# Antibody variants against a PadR N-terminal domain-containing protein

The target is a transcription regulator PadR N-terminal domain-containing protein from Actinomycetes.

Target sequence: MRPAILALLVERPMHGYEMIQELDARTNGIWRPSPGSVYPTLQLLEDEGLIEVTAEGGRKSYQLTADGRPEAETAAQNPPWAQFGEDTMSQVQDFRDAAVGIMGALKQVGFSGTPEQRQKALEVLNETKRKLYAILADSE

Starting antibody Fv, numbered sequentially along each chain: VH: QVQLQESGPGLVKPSQTLSLTCSFSGFSLTEPLLRVGWIRQPSGKGLEWLAYIDNKDYKDYNPSLKSRLTISKDTSKNQVSLKITSVTAADTAVYFCARMDHDNIDYWGQGTLVTVSS VL: DIQMTQSTSSLSASVGDRVTITCRASQRIHQGLAWYQQKPGKAVKLLIYYASDLQSGVPSRFSGSGSGTDYTLTISSLQQEDFATYFCQQSYGDPLTFGQGTKLEIK

Here is the predicted structure of the unmutated complex.
């Protein structure tokens, strides 16, 4: 979160909700951060003297200080949202489509399956879970 | 000068769809960083956030109710609408329209009572 | 969901009293807290946002404080028009959640 906020503020001053909208838009909805990840980071950066705020009527605008600019420019060289480019978007969509298909099949088994079919589906699910965790292991 | 006013059916039968409209003035939902949405209060109970819609048509729903909710806007009419499908007695409440400006809910309507009854 | 708890559902006080109303979050909410005033037949009114910032047009006798999980609304010298229900709301996490309210009544 910290590098993302700093990289955005290299471009221009922004409001907290504006940063949420910008990250959502730049990642085509893959990364829409919560206020709970943005505002604590803004508070930390302000406490460290890396950003400053102008506030009026609950409309806080944040900008870089001279002290914050070096770290922010470093973050902007490889912005965290850049990893959600076109290739990443295609991969995420493929995973979502596959997951939706699996959920559809489970719903069919749950509503229309025999007890034996539901038991076999449970075994498939447990095996799939083990295989997915094996992929995440370092030996993979 | 900012005002929001709810309009609803008053009485809805169980299993029907509840439709609410918020008409507002003193601002436009084309303005950046504004949201308009819905909050409800069942009699003698706490407030429950339902949904917001922003100037970019991003829709945010309470996860516990998301499957039954649809929020939409008509920017030219300064209106935001909410539909709640398959209503039950648990949906009986006062329904508020509210504006969020950046991070704050700064204006509320007066609320409209909706009763779900046979 | 972040649960907001107002431990006192009703509080009795007299005009001129100093009153505090408390609100506790089930997790840290980092100043993402607002206070509202609700009166029957009237629109809900925003009093305090970002835990301590006073909304325009709200009398200076209202103030907010707190951090982490524990927040308070203070009315320094209660006026006749201040008898109402007060509730907190967090905007830190989804969904937005509210305290159940504290009704401030005439003693």
């Amino acid at each position: 979160m910290r590098p993302a906020i700093l990289a955005l503020l290299v471009e221009r001053p922004m409001h907290g909700y504006e940063m949420i909208q910008e990250l959502d838009a730049r990642t085509n909805g893959i990364w829409r951060p919560s206020p709970g990840s943005v505002y604590p980071t803004l508070q930390l950066l302000e406490d460290e003297g890396l950003i400053e705020v102008t506030a009026e009527g609950g409309r806080k605008s944040y900008q870089l200080t001279a002290d914050g600019r070096p770290e922010a420019e470093t973050a902007a060289q490889n912005p965290p949202w850049a990893q959600f480019g076109e290739d990443t978007m295609s991969q995420v969509q493929d995973f979502r489509d596959a997951a939706v298909g699996i959920m559809g099949a489970l719903k069919q088994v749950g509503f229309s399956g025999t007890p034996e079919q539901r038991q076999k589906a449970l075994e498939v699910l447990n095996e799939t879970k083990r295989k997915l965790y094996a992929i995440l292991a370092d030996s993979e | 000068q900012v005002q929001l006013q709810e309009s609803g059916p008053g009485l809805v039968k169980p299993s029907q769809t509840l439709s609410l409209t918020c008409s507002f003035s003193g601002f436009s939902l084309t303005e950046p960083l504004l949201r308009v949405g819905w909050i409800r209060q069942p009699s003698g109970k706490g407030l429950e956030w339902l949904a917001y819609i922003d100037n970019k048509d991003y829709k945010d729903y309470n996860p516990s109710l998301k499957s039954r909710l649809t929020i939409s806007k008509d920017t030219s009419k300064n209106q935001v609408s909410l539909k709640i499908t398959s209503v039950t007695a648990a949906d009986t409440a006062v329904y508020f329209c509210a504006r969020m400006d950046h991070d704050n809910i700064d204006y509320w309507g007066q609320g409209t009572l909706v009763t779900v009854s046979s | 969901d972040i649960q907001m708890t107002q431990s006192t559902s009703s509080l009795s006080a007299s005009v001129g009293d100093r009153v505090t109303i408390t609100c506790r979050a089930s997790q840290r909410i980092h100043q993402g807290l607002a206070w509202y005033q609700q009166k029957p037949g009237k629109a809900v009114k925003l009093l305090i946002y970002y835990a301590s910032d006073l909304q325009s047009g709200v009398p200076s006798r209202f103030s907010g404080s707190g951090s982490g999980t524990d927040y308070t609304l203070t009315i320094s010298s209660l006026q006749q028009e201040d008898f109402a229900t007060y509730f907190c709301q967090q905007s830190y996490g989804d969904p937005l959640t509210f305290g159940q309210g504290t009704k401030l009544e005439i003693k």

All structures and binding effects described here are inferred by computation, and none has been measured.

(1) Light Y49H is predicted to leave the antibody about as sticky toward the target as the starting design. This framework tyrosine rests against target G57 and G58 and hydrogen-bonds to the G58 backbone. Histidine loses G57 but retains the interactions with G58, so a smaller polar ring seems adequate. Elsewhere, heavy K56 gains a salt bridge to target D24, while heavy D54 loses its hydrogen bond to target Q21. The starting design remains the incumbent, the best so far.

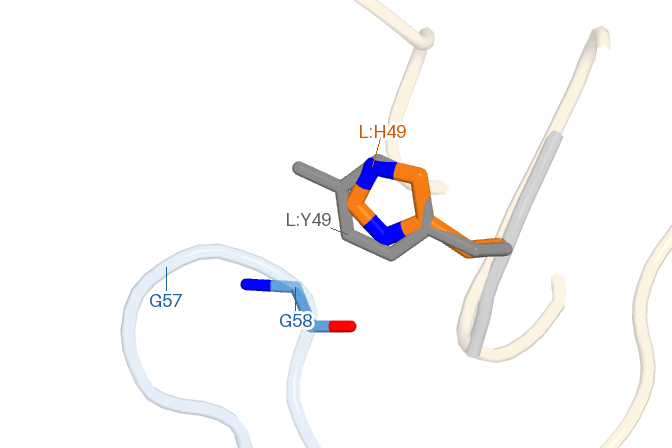
Light Y49H beside target G57 and G58, with the old binder laid onto the new pose, the old side chain gray, the new one orange and target residues blue. Each close-up shows one of several predicted models, with close polar atoms joined by dashes; the text follows the consensus of the predictions, so the two can differ.

(2) The light Y50I mutant is computed to bind about as strongly as the incumbent. In CDR-L2, tyrosine and isoleucine both lie against target K60. The hydrocarbon stem of a lysine can accept an aromatic or an aliphatic neighbor, which may explain the tolerance. Tyrosine stays.

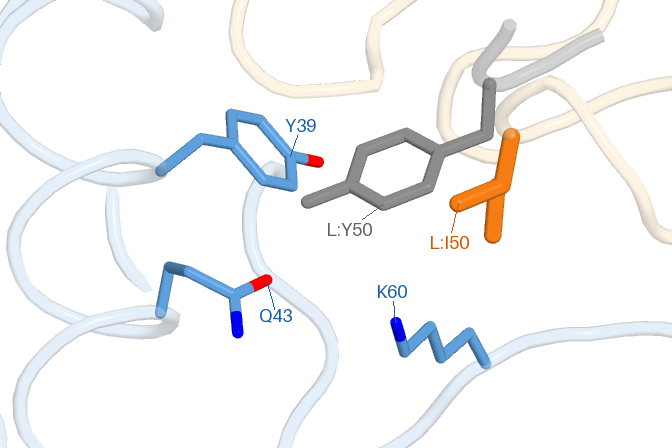
Light Y50I with target Y39, Q43 and K60.

(3) Light Y92F is modeled next, and it appears to enhance binding. The CDR-L3 tyrosine touches target G36 and P40 and hydrogen-bonds with the G36 backbone. Phenylalanine keeps only the contact with P40. A fully nonpolar ring may suit that proline better, although the lost hydrogen bonds make the gain hard to explain from contacts alone. This mutant becomes the incumbent.

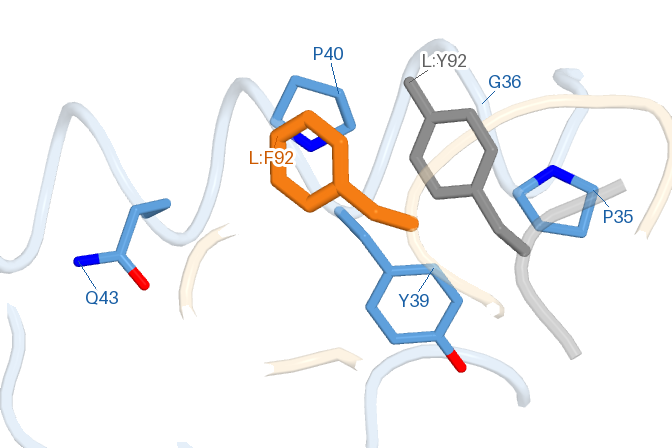
Light Y92F among target P35, G36, Y39, P40 and Q43.

(4) The predicted effect of heavy K56F on binding is strongly negative. In the incumbent, this CDR-H2 lysine lies along target Q21, on a helix. The mutant cannot be placed reliably on the target, so its contacts are unknown. A rigid, nonpolar ring may be a poor substitute for a flexible, charged chain beside glutamine. Lysine is retained.

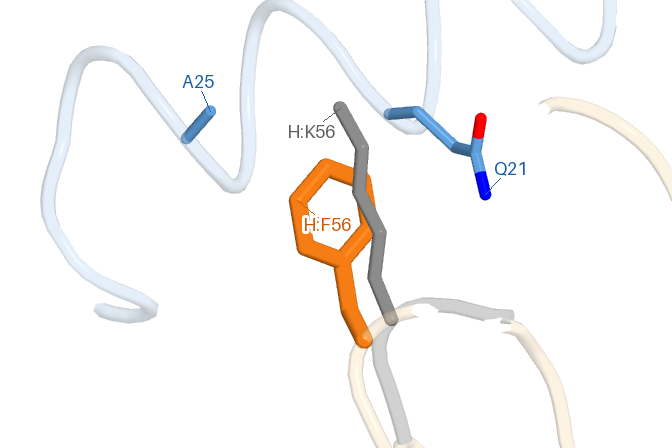
Heavy K56F near target Q21 and A25.

(5) Here heavy K56D/light D94E is examined, and predicted binding is greatly diminished. Before mutation, heavy K56 contacts target Q21, while light D94 in CDR-L3 hydrogen-bonds to target S34 and the G36 backbone. One mutation shortens a side chain and reverses its charge, and the other moves a carboxylate outward by a methylene group. Either could spoil the fit, and no dependable structure emerges to distinguish them. Neither is kept.

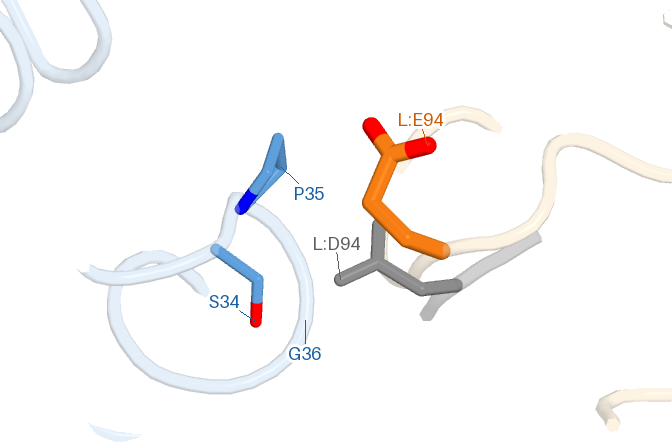
Light D94E by target S34, P35 and G36, with the mutant laid onto the earlier design's pose.

(6) Heavy D54Q/light Y50D is expected to destabilize the complex severely. Heavy D54 in CDR-H2 hydrogen-bonds to target Y17 and Q21, and light Y50 leans on target K60. Glutamine removes the charge at the first site and adds length. Aspartate at the second could in principle pair with lysine, but sacrifices the ring's broad surface. The mutant's binding mode is uncertain and the loss cannot be assigned to either mutation. The incumbent stands.

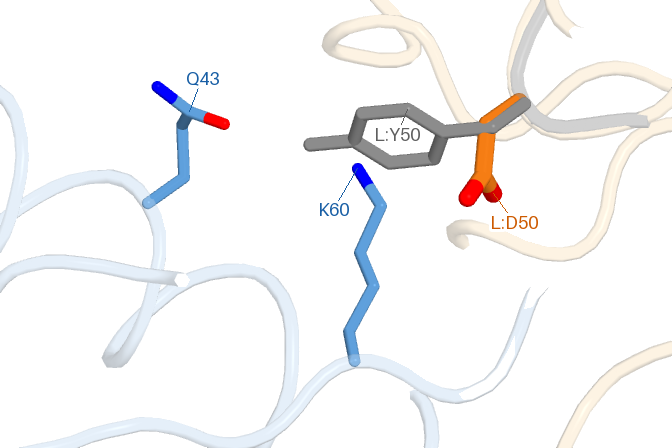
Light Y50D with target Q43 and K60, the mutant superimposed on the earlier design's pose.

(7) In the model, heavy D103S/light H30G renders the antibody far less sticky toward the target. Heavy D103 in CDR-H3 sits against target Y39 and hydrogen-bonds to it, while light H30 in CDR-L1 contacts target Q43. Serine is shorter than aspartate and uncharged, and glycine has no side chain, so both sites may lose contact. No trustworthy arrangement is obtained, and this mutant alone cannot separate the two effects. The pair is set aside.

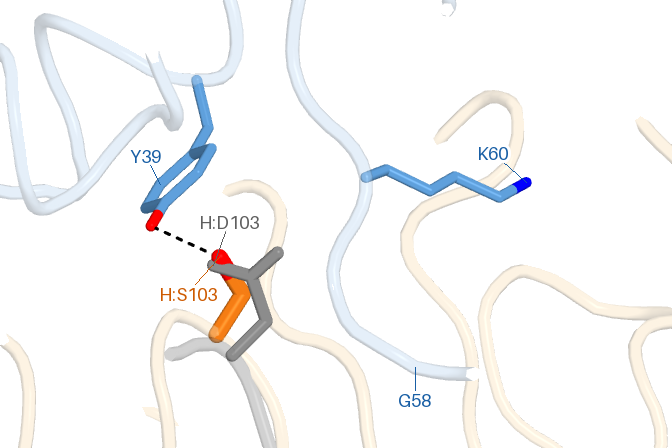
Heavy D103S near target Y39, G58 and K60.

(8) The heavy D101Y mutant is predicted to bind much more weakly than the incumbent. This CDR-H3 aspartate forms a salt bridge with R59 of the target. Tyrosine removes the complementary charge and adds considerable bulk, either of which could account for the loss, though the new contacts remain unresolved. Aspartate stays.

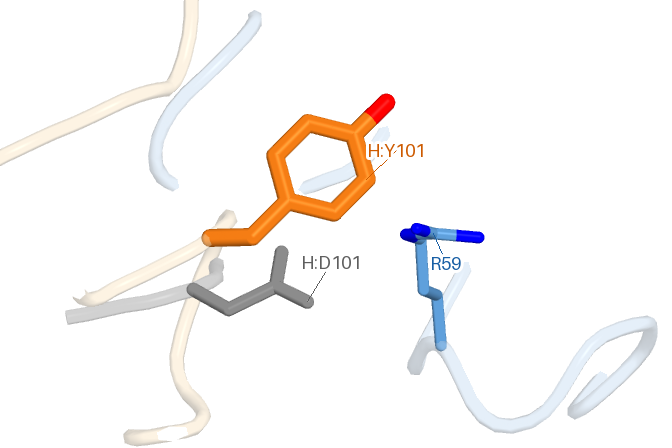
Heavy D101Y beside target R59.

(9) Modeled in this case is heavy D101E, which appears to impair binding. Glutamate preserves the charge that pairs with target R59, and the penalty is milder than with tyrosine, but the mutant still has no well-defined placement. Together, the two substitutions suggest that both negative charge and the short reach of aspartate matter. The incumbent is unchanged.

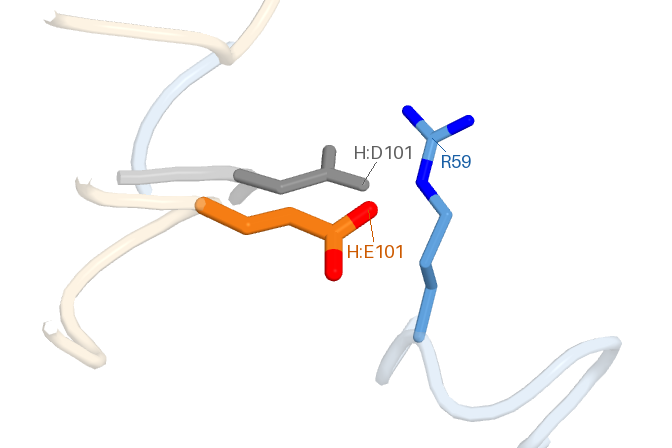
Heavy D101E beside target R59.

(10) The computed effect of heavy D54G on binding is sharply negative. Glycine removes the side chain that rests on target Y17 and hydrogen-bonds to Y17 and Q21, and it may also loosen CDR-H2. The resulting complex is too uncertain to inspect, but this single mutation supports an important role for the aspartate, which is retained.

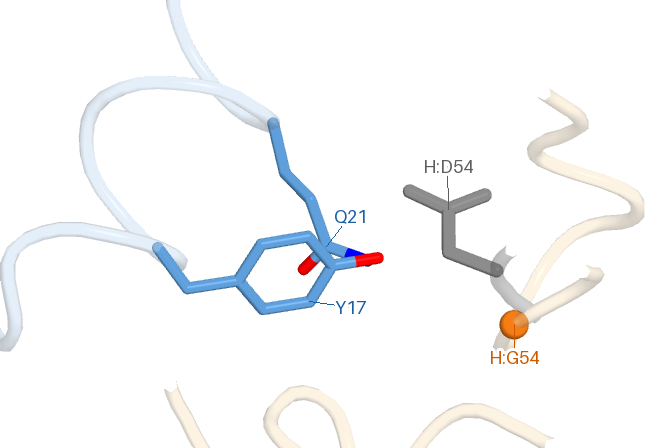
Heavy D54G with target Y17 and Q21.

(11) Light H30G is now examined alone, and predicted binding is greatly enhanced. Histidine presses against target Q43, whereas glycine only grazes it. Reduced contact does not itself explain the gain, but removing the ring may relieve crowding or let CDR-L1 settle more comfortably. The result also points to heavy D103S as the damaging mutation in mutant 7. Light H30G joins light Y92F in the new incumbent.

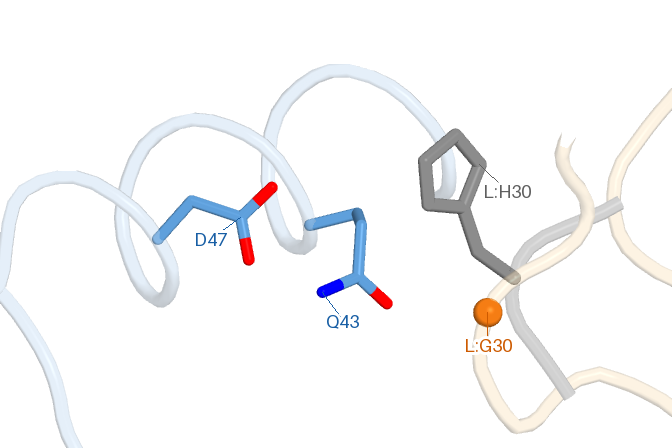
Light H30G near target Q43 and D47.

(12) Heavy D103W/light Q31Y is predicted to destabilize the complex greatly. In the incumbent, heavy D103 hydrogen-bonds to target Y39, and light Q31 in CDR-L1 to target K60. Large aromatic groups could disrupt these polar pairings or overfill the space, but the mutant cannot be positioned with confidence. A preference for aspartate at heavy 103 would fit mutant 7 as well, although light Q31Y may share the blame here. Both mutations are dropped.

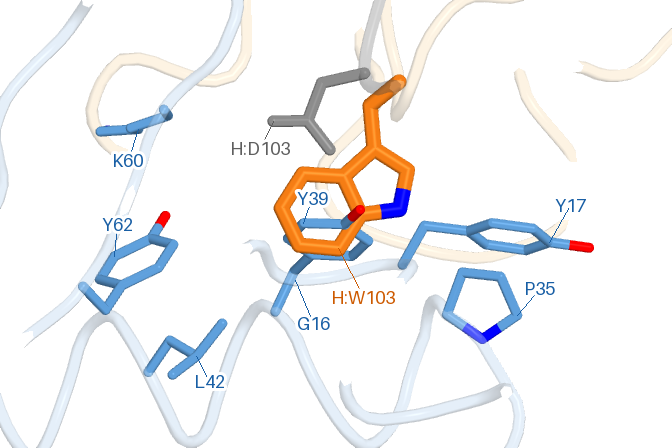
Heavy D103W among target Y17, P35, Y39, K60 and Y62, with the mutant laid onto the earlier design's pose.

(13) Light G32Y is expected to make the antibody neither appreciably more nor less sticky. The CDR-L1 glycine has no persistent contact with the target, whereas tyrosine lies against target Y39 and K60 and hydrogen-bonds to Y62. Heavy D103 also gains a hydrogen bond to target H15. However, heavy N104, light Y49 and light Y50 all lose hydrogen bonds to the backbone of target G58. The gains and losses plausibly cancel, and glycine stays.

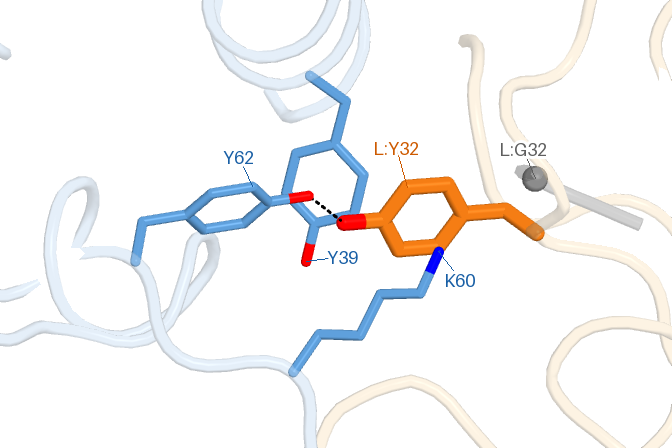
Light G32Y with target Y39, K60 and Y62.

(14) The heavy H102D/light P95V mutant is computed to bind more strongly than the incumbent. Heavy H102 in CDR-H3 contacts target H15 and R59. Aspartate keeps the H15 contact and adds a hydrogen bond to the backbone of target Y17, near the start of a helix, where a carboxylate is often well accommodated. Heavy L33 and D101 now nestle against target R59, and the light Q31 backbone bonds to target Q43, while heavy D103 loses its hydrogen bond to target Y39. Light 95 in CDR-L3 makes no lasting target contact as proline or valine, but could alter the loop's shape. The credit therefore belongs to the pair, and both are carried forward.

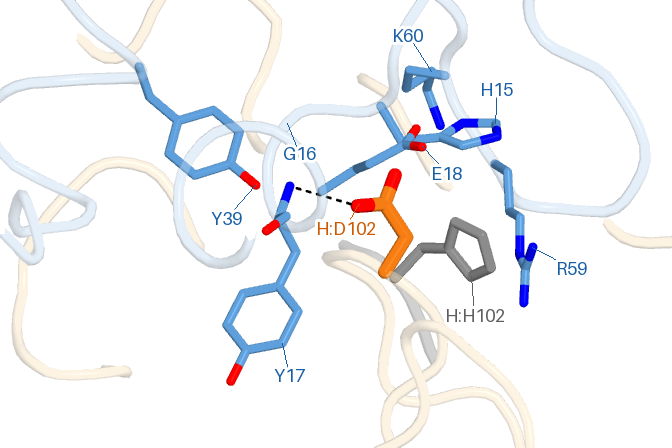
Heavy H102D among target H15, G16, Y17, E18 and R59.

(15) When light Y50L is modeled, it appears to leave binding essentially unaffected. In this incumbent, the tyrosine lies against target V53 and K60 and hydrogen-bonds to E46. Leucine preserves the nonpolar contacts without that bond. Meanwhile, heavy D103 regains its hydrogen bond to target Y39, and light Q31 loses its bond to target Q43. As with isoleucine, hydrophobic bulk seems sufficient. The incumbent is kept.

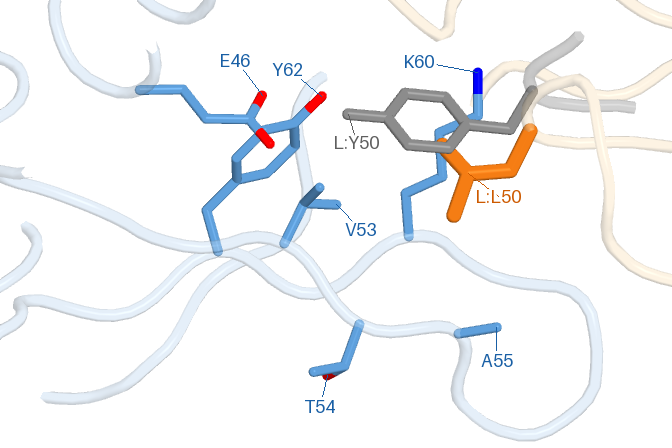
Light Y50L with target E46, V53, K60 and Y62.

The best design of the series carries heavy H102D and light H30G/Y92F/P95V. It is predicted to bind far better than the starting design, and its interface is modeled with confidence.

Final sequence: VH: QVQLQESGPGLVKPSQTLSLTCSFSGFSLTEPLLRVGWIRQPSGKGLEWLAYIDNKDYKDYNPSLKSRLTISKDTSKNQVSLKITSVTAADTAVYFCARMDDDNIDYWGQGTLVTVSS VL: DIQMTQSTSSLSASVGDRVTITCRASQRIGQGLAWYQQKPGKAVKLLIYYASDLQSGVPSRFSGSGSGTDYTLTISSLQQEDFATYFCQQSFGDVLTFGQGTKLEIK

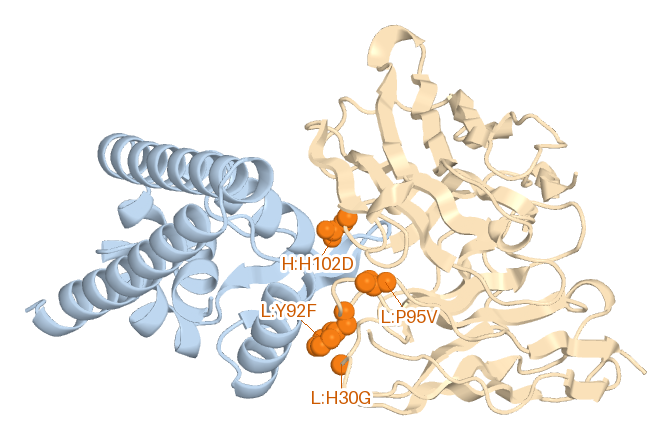
The whole final complex, with the target pale blue, the binder pale orange and the side chains that differ from the start as orange spheres.

The predictions favor short acidic side chains at the heavy-chain interface. Heavy D54 hydrogen-bonds to target Y17 and Q21 and pairs with R32, and heavy D101 pairs with target R59. Heavy D102 at the target Y17 backbone and heavy D103 against target Y39 also appear suitable, though the evidence comes from double mutants. Beside target Q21, heavy 56 fares best as lysine among the residues tried.

On the light chain, the predictions favor phenylalanine at 92 against target Y39, P40 and Q43, and glycine over histidine at 30. Light 50 accepts aromatic or aliphatic bulk against target K60, and light 49 accepts either polar ring at the target G58 backbone. The changes to avoid are removing the side chain of heavy D54, lengthening heavy D101, placing an aromatic ring at heavy 56 or 101, and probably replacing heavy D103. Added contacts, such as those of light G32Y, need not improve predicted binding when existing ones are lost in exchange.